The target is a protein of unassigned function from Acetobacteraceae, and the sequence used here may be a single domain of it. The binding site combines a loop near the N-terminus, a neighbouring strand and one face of a helix.

Target sequence: MTTFKAFVPFGPDAQVQTIDQMTVENDPKRVSVYGRLDITHDQAGLDKARALSALLDAIVARLEAATALPEHTSSSPNTHPMNNPFA

The binder is a nanobody of 125 residues, with this starting sequence: QVQLVESGGGLVQAGGSLRLSCAASGSISRFDVMGWYRQAPGKQRELVALILFNVLKNYADSVKGRFTISRGNAKNTVYLQMNSLSVEDTAVYYCAAAYGRTAFYSLPEEEYDYWGQGTQVTVSS

Folding the sequences together gives this model.
């Protein structure tokens, strides 16, 4: 059975895709975007810009969904400045 | 009326190559998505290759490294270069296209706006 795997930002499978000379690497922990993408002022540039926009939209959507879960921060240091120079 | 017309199918020996073409008839805007699907006898139709915004390419694992999707210079023309063919690549190959999609690297079959009638590829040993 042939499997086609959609590109899912931060998904379970490592994925690599290119747009011109720009590389997109994807795994569960990160999306790395590096290299060069020349967006020329013509139809080819529009195609590349649309592709980049769609990539970023997908990444943002996954990050926004992840941040809907509570995250706990380390407790603040309990030290407040012992003397407030303005007081 | 928009029609997708596939060509380039035929009989080829294992290890050989074929290049499929798909062109849209009619005066139409550039598709956002074009892709190739295939259906072997007795099997479900499966995605083979997809090109989004004419620059983003994705492939089924079974064809990666052997098949290449590309667009032509003519508007709404797409190719599938198939190398190192084996008998398991035998199928009817369909071209499909869609507008206005923002899904990155995938699209459910029901969201394609147009489908071609298919072209038979037969790989003999």
């Amino acid at each position: 059975m042939t499997t086609f795997k959609a590109f899912v930002p931060f998904g379970p499978d490592a994925q690599v895709q290119t747009i011109d000379q720009m590389t997109v690497e994807n795994d569960p922990k990160r999306v790395s975007v590096y290299g060069r993408l020349d967006i020329t002022h013509d139809q080819a540039g529009l195609d590349k810009a649309r592709a980049l926009s769609a990539l970023l939209d997908a990444i943002v959507a996954r990050l926004e969904a992840a941040t809907a879960l509570p995250e706990h921060t380390s407790s603040s240091p309990n030290t407040h400045p012992m003397n407030n120079p303005f007081a | 009326q928009v029609q997708l017309v596939e060509s380039g199918g035929g009989l080829v020996q294992a290890g050989g190559s074929l290049r499929l073409s798909c062109a849209a008839s009619g005066s139409i805007s550039r598709f956002d998505v074009m892709g190739w699907y295939r259906q072997a006898p007795g099997k479900q139709r499966e995605l083979v290759a997809l090109i989004l915004f004419n620059v983003l390419k994705n492939y089924a694992d079974s064809v990666k490294g052997r098949f290449t999707i590309s667009r032509g210079n003519a508007k709404n023309t797409v190719y599938l270069q198939m190398n190192s063919l084996s008998v398991e690549d035998t199928a009817v190959y369909y071209c499909a296209a869609a507008y206005g999609r923002t899904a990155f690297y995938s699209l459910p079959e029901e969201e394609y706006d147009y489908w071609g009638q298919g072209t038979q590829v037969t790989v003999s040993s």

Residues are numbered sequentially along each chain, without an antibody numbering scheme. All structures and all gains or losses in binding are computed predictions, and none has been checked by experiment.

In the starting model, the binder's framework and CDR2 meet the target's loop around Phe4. CDR2 also reaches the strand and helix, CDR1 pairs with charged residues on the helix, and CDR3 lies near target Phe7. Each trial mutates the parent sequence, meaning the best binder so far, and is judged against it.

## Trial 1: Arg101 and Tyr105

The binder receives histidine in place of Arg101 and phenylalanine in place of Tyr105, both in CDR3. Arg101 has no lasting contact with the target, while Tyr105 rests against target Phe7 and Gln17 and hydrogen-bonds to the latter.

The predicted effect is strongly positive, and this variant becomes the parent sequence. His101 makes no steady contact either. Phe105 gives up the hydrogen bond, keeps target Phe7 and Gln17, and adds Leu55. Losing the hydroxyl probably suits these largely nonpolar surroundings, though this trial cannot divide the credit between the mutations.

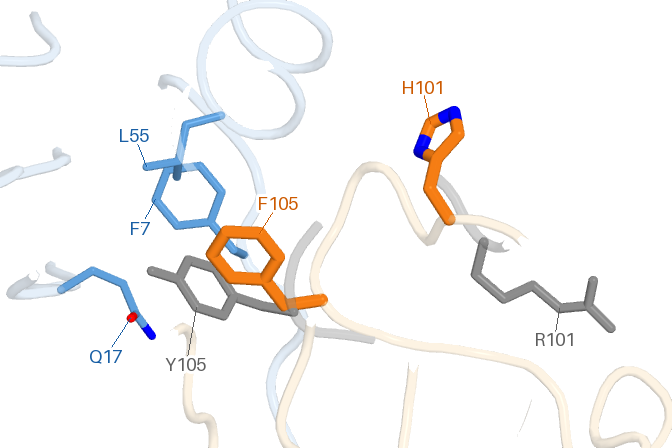
Histidine in place of Arg101 and phenylalanine in place of Tyr105, with old side chains gray, new ones orange, and target Phe7, Gln17 and Leu55 blue. These views use one predicted model apiece and draw its polar contacts as dashes; the description keeps to bonds found in a majority of the models.

## Trial 2: Phe104 and Ser106

This trial puts tryptophan in place of both Phe104 and Ser106 in CDR3. In the parent sequence, Phe104 touches target Phe7, Pro9 and Ala58 and shares a backbone hydrogen bond with Phe7. Ser106 lies against target Ala6.

The variant is a poorer predicted binder and is set aside. Trp104 reaches target Phe7, Gln17, Val24, Ala51, Ala54 and Leu55, with a hydrogen bond to the Ala51 backbone, and Trp106 covers target Phe4 and Ala6. However, binder Asn58 and Asp61 lose their polar links to the target's loop. The bulky rings may gain their contacts by pulling the rest of the interface out of register.

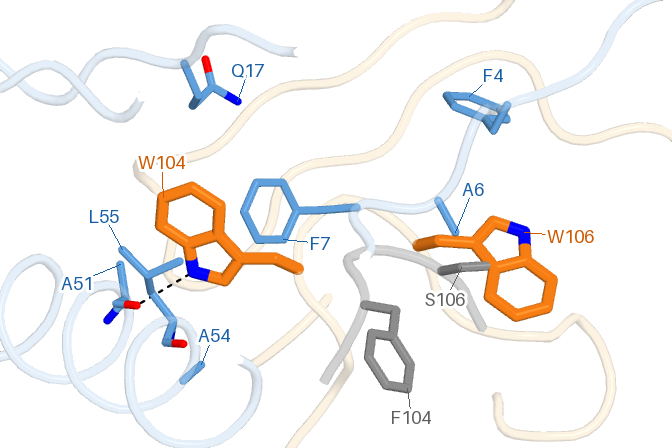
Tryptophan in place of Phe104 and Ser106, with target residues including Phe4, Phe7, Ala51 and Leu55.

## Trial 3: Phe104

Tyrosine in place of Phe104 adds a hydroxyl to the ring that sits among target Phe7, Pro9 and Ala58.

The mutation is predicted to impair binding, so phenylalanine stays. Tyr104 only grazes target Phe7, Ala58 and Ala61. A hydroxyl is costly to bury without a partner, which may keep the ring from settling onto this nonpolar patch.

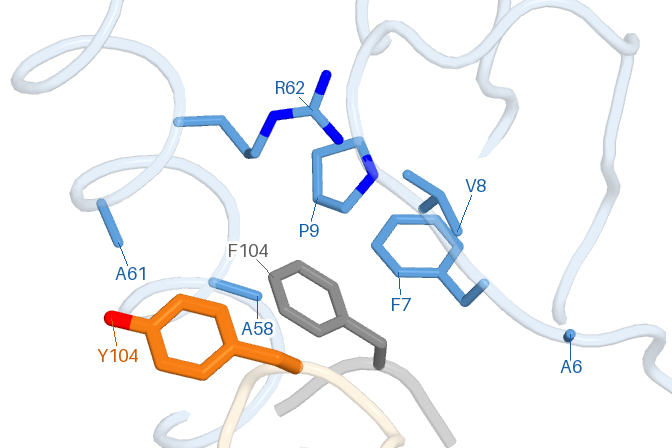
Tyrosine in place of Phe104, shown with target Phe7, Pro9, Ala58, Ala61 and their neighbours.

## Trial 4: Leu56

In CDR2, the mutation is tyrosine in place of Leu56. The leucine spans the target's strand and helix, touching Gln17 and Ile19 on one and Ala51 and Leu55 on the other.

This is predicted to be very harmful, and the parent sequence stands. The binder can no longer be placed reliably on the target, so there are no new contacts to read. The space between strand and helix is plausibly too tight for a long, rigid ring with a polar tip.

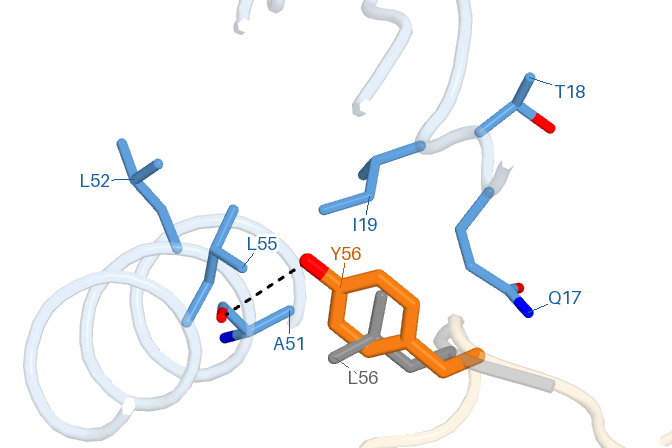
Tyrosine in place of Leu56, with target residues including Gln17, Ile19, Ala51 and Leu55.

## Trial 5: Leu50

Alanine in place of Leu50 shortens a CDR2 side chain that leans on target Phe4, as binder Leu47 and Asn58 also do.

The result is a much poorer predicted binder, and it is dropped. No dependable model of the complex emerges. Alanine's methyl group probably cannot reach target Phe4, leaving a gap in the hydrophobic seat around that ring.

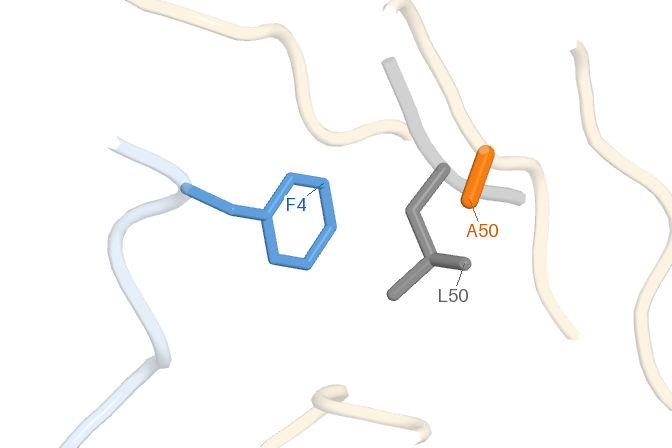
Alanine in place of Leu50, beside target Phe4.

## Trial 6: Phe104

Here the binder carries proline in place of Phe104. The phenylalanine contacts target Phe7, Pro9 and Ala58, and its backbone hydrogen-bonds to that of Phe7.

The predicted effect is negative, and the mutation is not kept. Pro104 touches only target Ala54, and the backbone bond is gone. Proline has no aromatic ring or amide hydrogen and restricts the shape of a loop, and any of these could contribute.

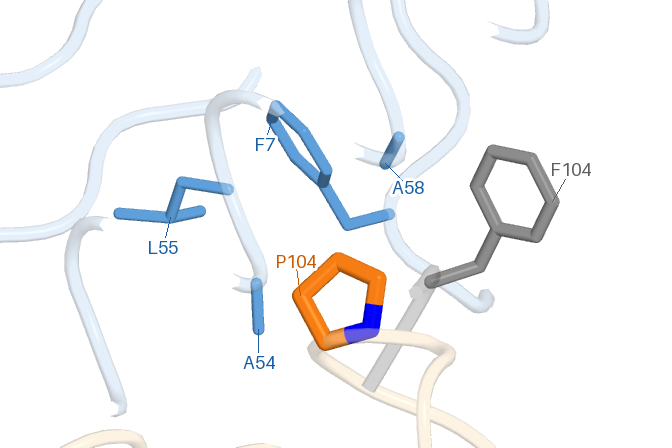
Proline in place of Phe104, with the old binder laid onto the new pose near target Phe7, Ala54, Leu55 and Ala58.

## Trial 7: Leu56

Isoleucine in place of Leu56 keeps the size of the side chain but moves its branch next to the backbone. The leucine touches target Gln17, Ile19, Ala51 and Leu55.

The change is predicted to be harmful, so leucine remains. Ile56 holds on to the target's strand at Gln17 and Ile19 but no longer reaches the helix. Binder Lys57, Asn58 and Asp61 also lose their hydrogen bonds to target Gln17, Lys5 and Thr3, respectively. Together with the tyrosine result, this suggests that shape matters here as well as hydrophobicity.

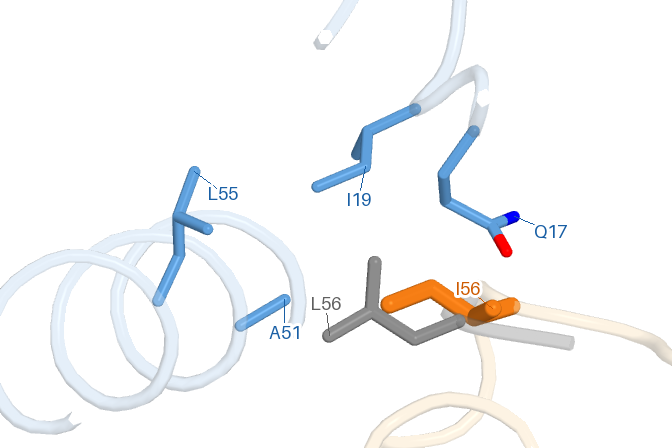
Isoleucine in place of Leu56, with target Gln17, Ile19, Ala51 and Leu55.

## Trial 8: Ser106

Threonine in place of Ser106 adds a methyl group to a small CDR3 residue lying against target Ala6.

This variant is a poorer predicted binder and goes no further. Thr106 still touches target Ala6, and binder Phe104 gains contact with target Val8, but the salt bridge from binder Asp61 to target Lys5 disappears. That bridge is also lost in the variant containing Trp106, so extra bulk here may disturb how the target's loop is held.

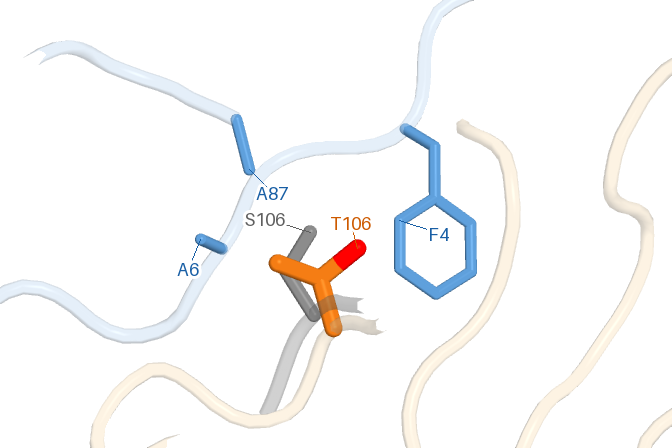
Threonine in place of Ser106, with target Phe4, Ala6 and Ala87.

## Trial 9: Asp32 and Phe53

Two mutations come together: glutamate in place of Asp32 in CDR1 and arginine in place of Phe53 in CDR2. Asp32 has only glancing contact with target Arg50, while Phe53 lies along the target's helix at Arg50, Ala51 and Ala54.

The pair is predicted to impair binding severely, and neither is retained. The binder's position becomes too uncertain to assign contacts. Arg53 would replace an aromatic surface with a positive charge near target Arg50, which is a plausible cause, but its effect cannot be separated from that of Glu32.

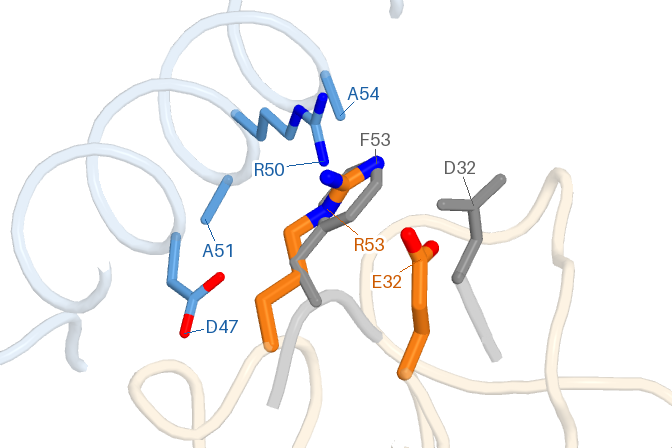
Glutamate in place of Asp32 and arginine in place of Phe53, with target Asp47, Arg50, Ala51 and Ala54.

## Trial 10: Arg30

The next mutation is tyrosine in place of Arg30. This CDR1 arginine touches target Gln43 and forms a salt bridge with target Asp47.

The predicted effect is strongly negative, leaving the parent sequence as it is. The modelling finds no trustworthy arrangement of the two proteins. A neutral tyrosine cannot replace the charge pair, which may help anchor the binder at this end of the helix.

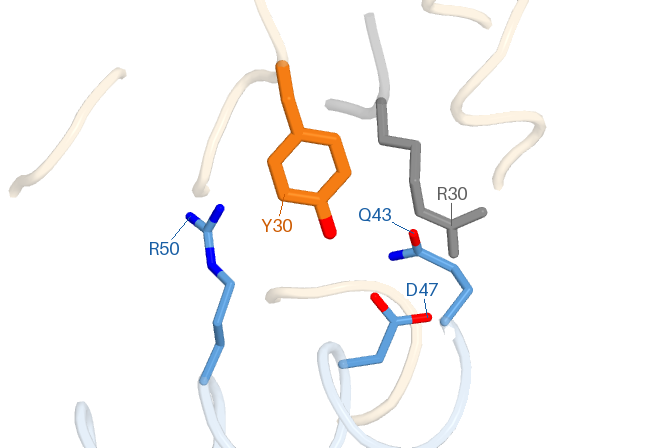
Tyrosine in place of Arg30, with target Gln43, Asp47 and Arg50.

## Trial 11: Leu107

Aspartate in place of Leu107 brings a negative charge to a CDR3 position that has no persistent contact with the target.

The mutation is predicted to be helpful and joins the parent sequence. Asp107 merely brushes target Phe4 and Ala6. Elsewhere, binder Val55 gains target Lys48 and Ala51, binder Ala60 gains target Phe4, and binder Arg30 loses its contact with target Gln43.

CDR3 also sits differently in this model, with His101 and Phe105 against the target's helix and Phe104 beside target Gln17. The benefit may therefore be indirect, arising from a changed loop shape or from exchanging a greasy side chain for one better suited to water.

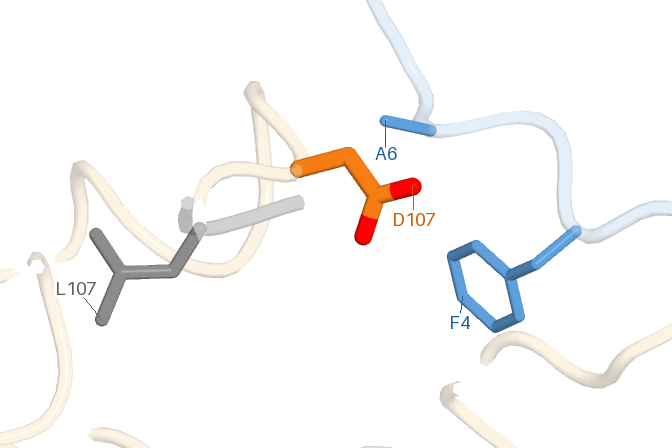
Aspartate in place of Leu107, with the old binder laid onto the new pose near target Phe4 and Ala6.

## Trial 12: Phe104

Isoleucine in place of Phe104 exchanges the ring, now resting on target Gln17, for a branched aliphatic group.

This is predicted to impair binding and is discarded. Ile104 makes only faint contact with target Ala6 and Phe7. Binder Pro108 gains target Ala6, but binder His101 loses target Asp57. Hydrophobicity alone seems insufficient at position 104, where the flat ring may help support the loop.

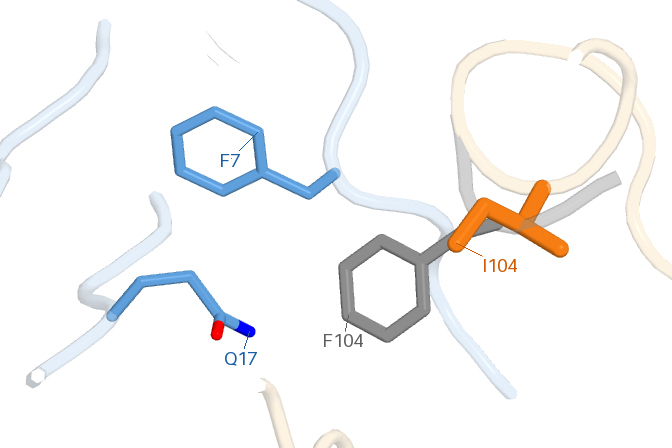
Isoleucine in place of Phe104, with target Phe7 and Gln17.

## Trial 13: Phe105

One position along, the binder takes isoleucine in place of Phe105. That ring occupies a nonpolar patch formed by target Phe7, Ala54, Leu55 and Ala58.

The variant is a far poorer predicted binder, so Phe105 stays. Ile105 just skims target Ala6, Phe7 and Ala58. Binder Phe104 regains its contact and backbone hydrogen bond with target Phe7, while binder His101 parts from target Asp57. The shorter side chain probably leaves the patch underfilled, and its neighbour's gains do not make up for that.

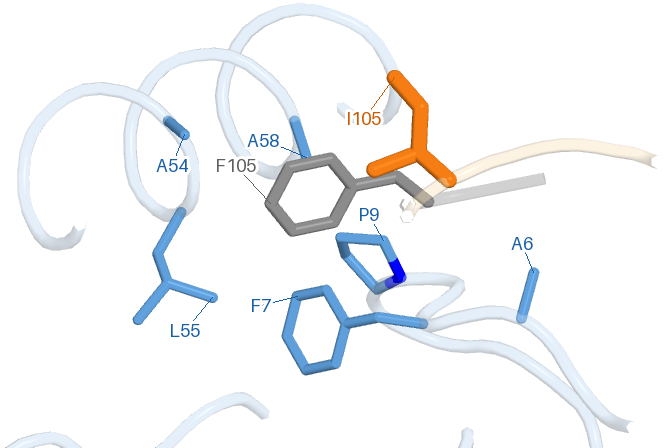
Isoleucine in place of Phe105, with target residues including Phe7, Ala54, Leu55 and Ala58.

## Trial 14: Phe53 and Phe105

This trial combines tryptophan in place of Phe53 with leucine in place of Phe105. Phe53 touches target Arg50 and Ala51, and Phe105 touches target Phe7, Ala54, Leu55 and Ala58.

Together they are predicted to be very harmful, and both are left behind. Trp53 spreads over target Asp47, Arg50, Ala51 and Ala54. Leu105 leaves the helix and touches target Phe7 and Gln17, while binder Phe104 moves from Gln17 onto target Phe7, Ala54 and Leu55. Binder His101 loses target Ala54 and Asp57. The reshuffling fits a need for a ring at position 105, although Trp53 may share the blame.

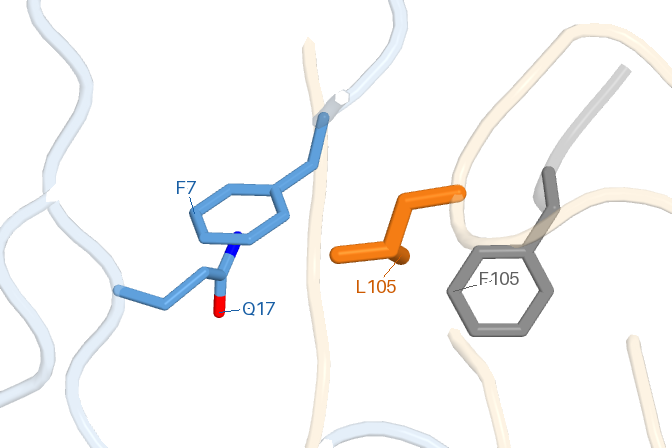
Leucine in place of Phe105, with the old binder laid onto the new pose near target Phe7 and Gln17.

## Trial 15: Phe105

Tyrosine in place of Phe105 restores the starting residue at a position that now faces target Phe7, Ala54, Leu55 and Ala58.

The predicted effect is negative, and the parent sequence keeps phenylalanine. Tyr105 touches the same residues, but binder Lys57 loses its hydrogen bond to target Gln17, binder Phe104 loses contact with that glutamine, and binder Asp61 loses its salt bridge to target Lys5. Making room for the hydroxyl may shift the binder. This single mutation suggests that Phe105 supplies at least part of the gain in trial 1.

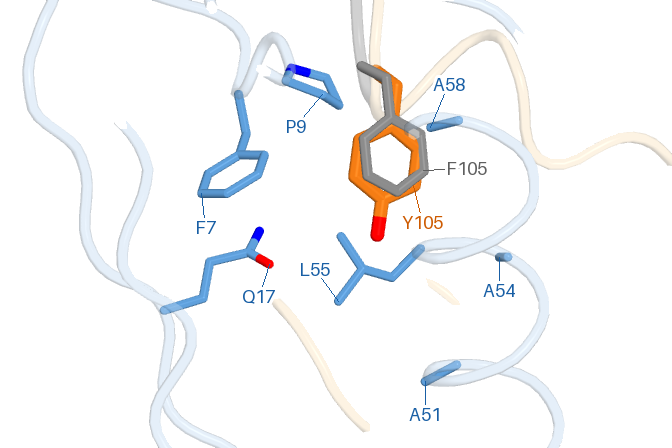
Tyrosine in place of Phe105, with target residues including Phe7, Gln17, Ala54, Leu55 and Ala58.

## Trial 16: Tyr112

Tryptophan in place of Tyr112 enlarges an aromatic residue late in CDR3 that does not consistently touch the target.

The mutation is predicted to improve binding and is carried forward. Trp112 likewise stays clear of the target. Binder Leu52 takes over from Leu56 in touching target Ala51, but the contacts do not explain the gain. An effect on how CDR3 folds against the nanobody is one possibility.

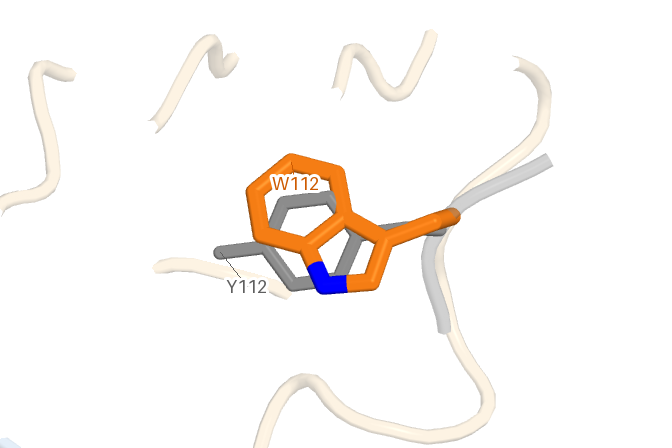
Tryptophan in place of Tyr112, with no target residue near enough to be drawn.

## Trial 17: Phe104

Arginine in place of Phe104 puts a flexible, charged side chain where the parent sequence has a ring in only light contact with target Phe7 and Gln17.

The predicted effect is strongly negative, and the mutation is rejected. Arg104 finds no stable partner on the target. Binder His101 loses target Ala54 and Asp57, and binder Leu52 loses target Ala51. Meanwhile, binder Leu56 gains target Ala51 and Leu55, and binder Phe105 gains target Gln17. So large an effect at a lightly engaged position again suggests that Phe104 helps organize CDR3.

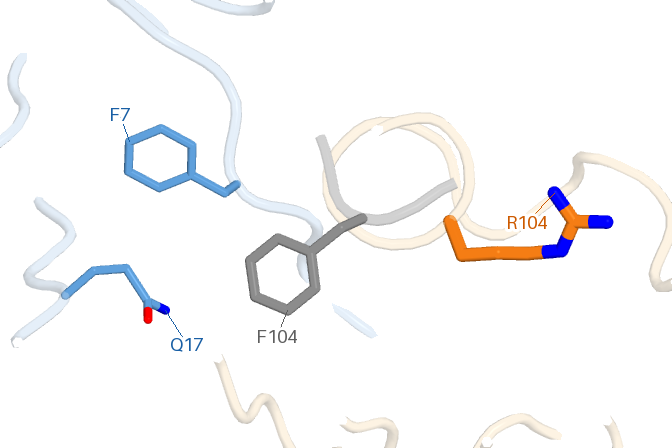
Arginine in place of Phe104, with target Phe7 and Gln17.

## The resulting design

The best design in the series is that of trial 16. It carries histidine in place of Arg101, phenylalanine in place of Tyr105, aspartate in place of Leu107 and tryptophan in place of Tyr112. It is a far better predicted binder than the start, and its interface is modelled with confidence.

Final sequence: QVQLVESGGGLVQAGGSLRLSCAASGSISRFDVMGWYRQAPGKQRELVALILFNVLKNYADSVKGRFTISRGNAKNTVYLQMNSLSVEDTAVYYCAAAYGHTAFFSDPEEEWDYWGQGTQVTVSS

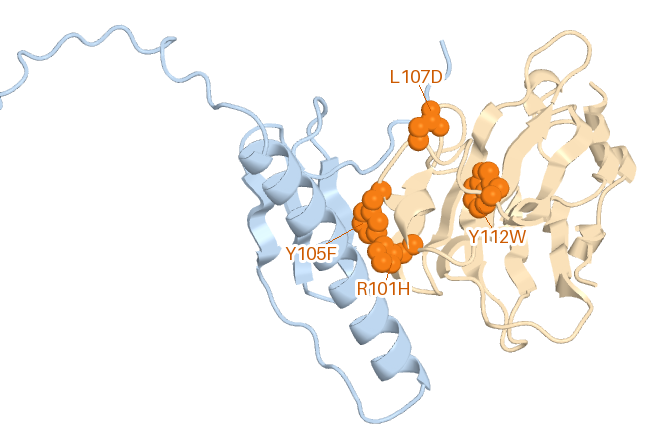
The whole final complex, with the target pale blue, the binder pale orange and the side chains that differ from the start as orange spheres.

## What the target wants from a binder

The predictions favor closely fitted nonpolar side chains at the centre of the interface. These are phenylalanine at binder position 105 for the patch around target Phe7 and Leu55, leucine at 56 against target Gln17 and Ile19, and leucine at 50 against target Phe4. Binder Phe53 covers the helix, though it is never varied alone.

Around this centre, the models favor arginine at binder position 30 opposite target Asp47, along with intact polar links from binder Lys57, Asn58 and Asp61 to the target's strand and loop. Within CDR3, they prefer phenylalanine at 104 to every alternative tried, a small serine at 106, aspartate at 107 and tryptophan at 112, despite little direct contact in the final model. His101 meets target Ala54 and Asp57, but its own contribution is untested.

The predictions argue against adding hydroxyls to the rings at binder positions 104 and 105, replacing those rings with aliphatic groups, shrinking Leu50, reshaping Leu56 or giving up the salt bridge of Arg30. They also disfavor charge at 104, and possibly at 53, as well as added bulk that wins local contacts at the cost of the polar links to the target's loop.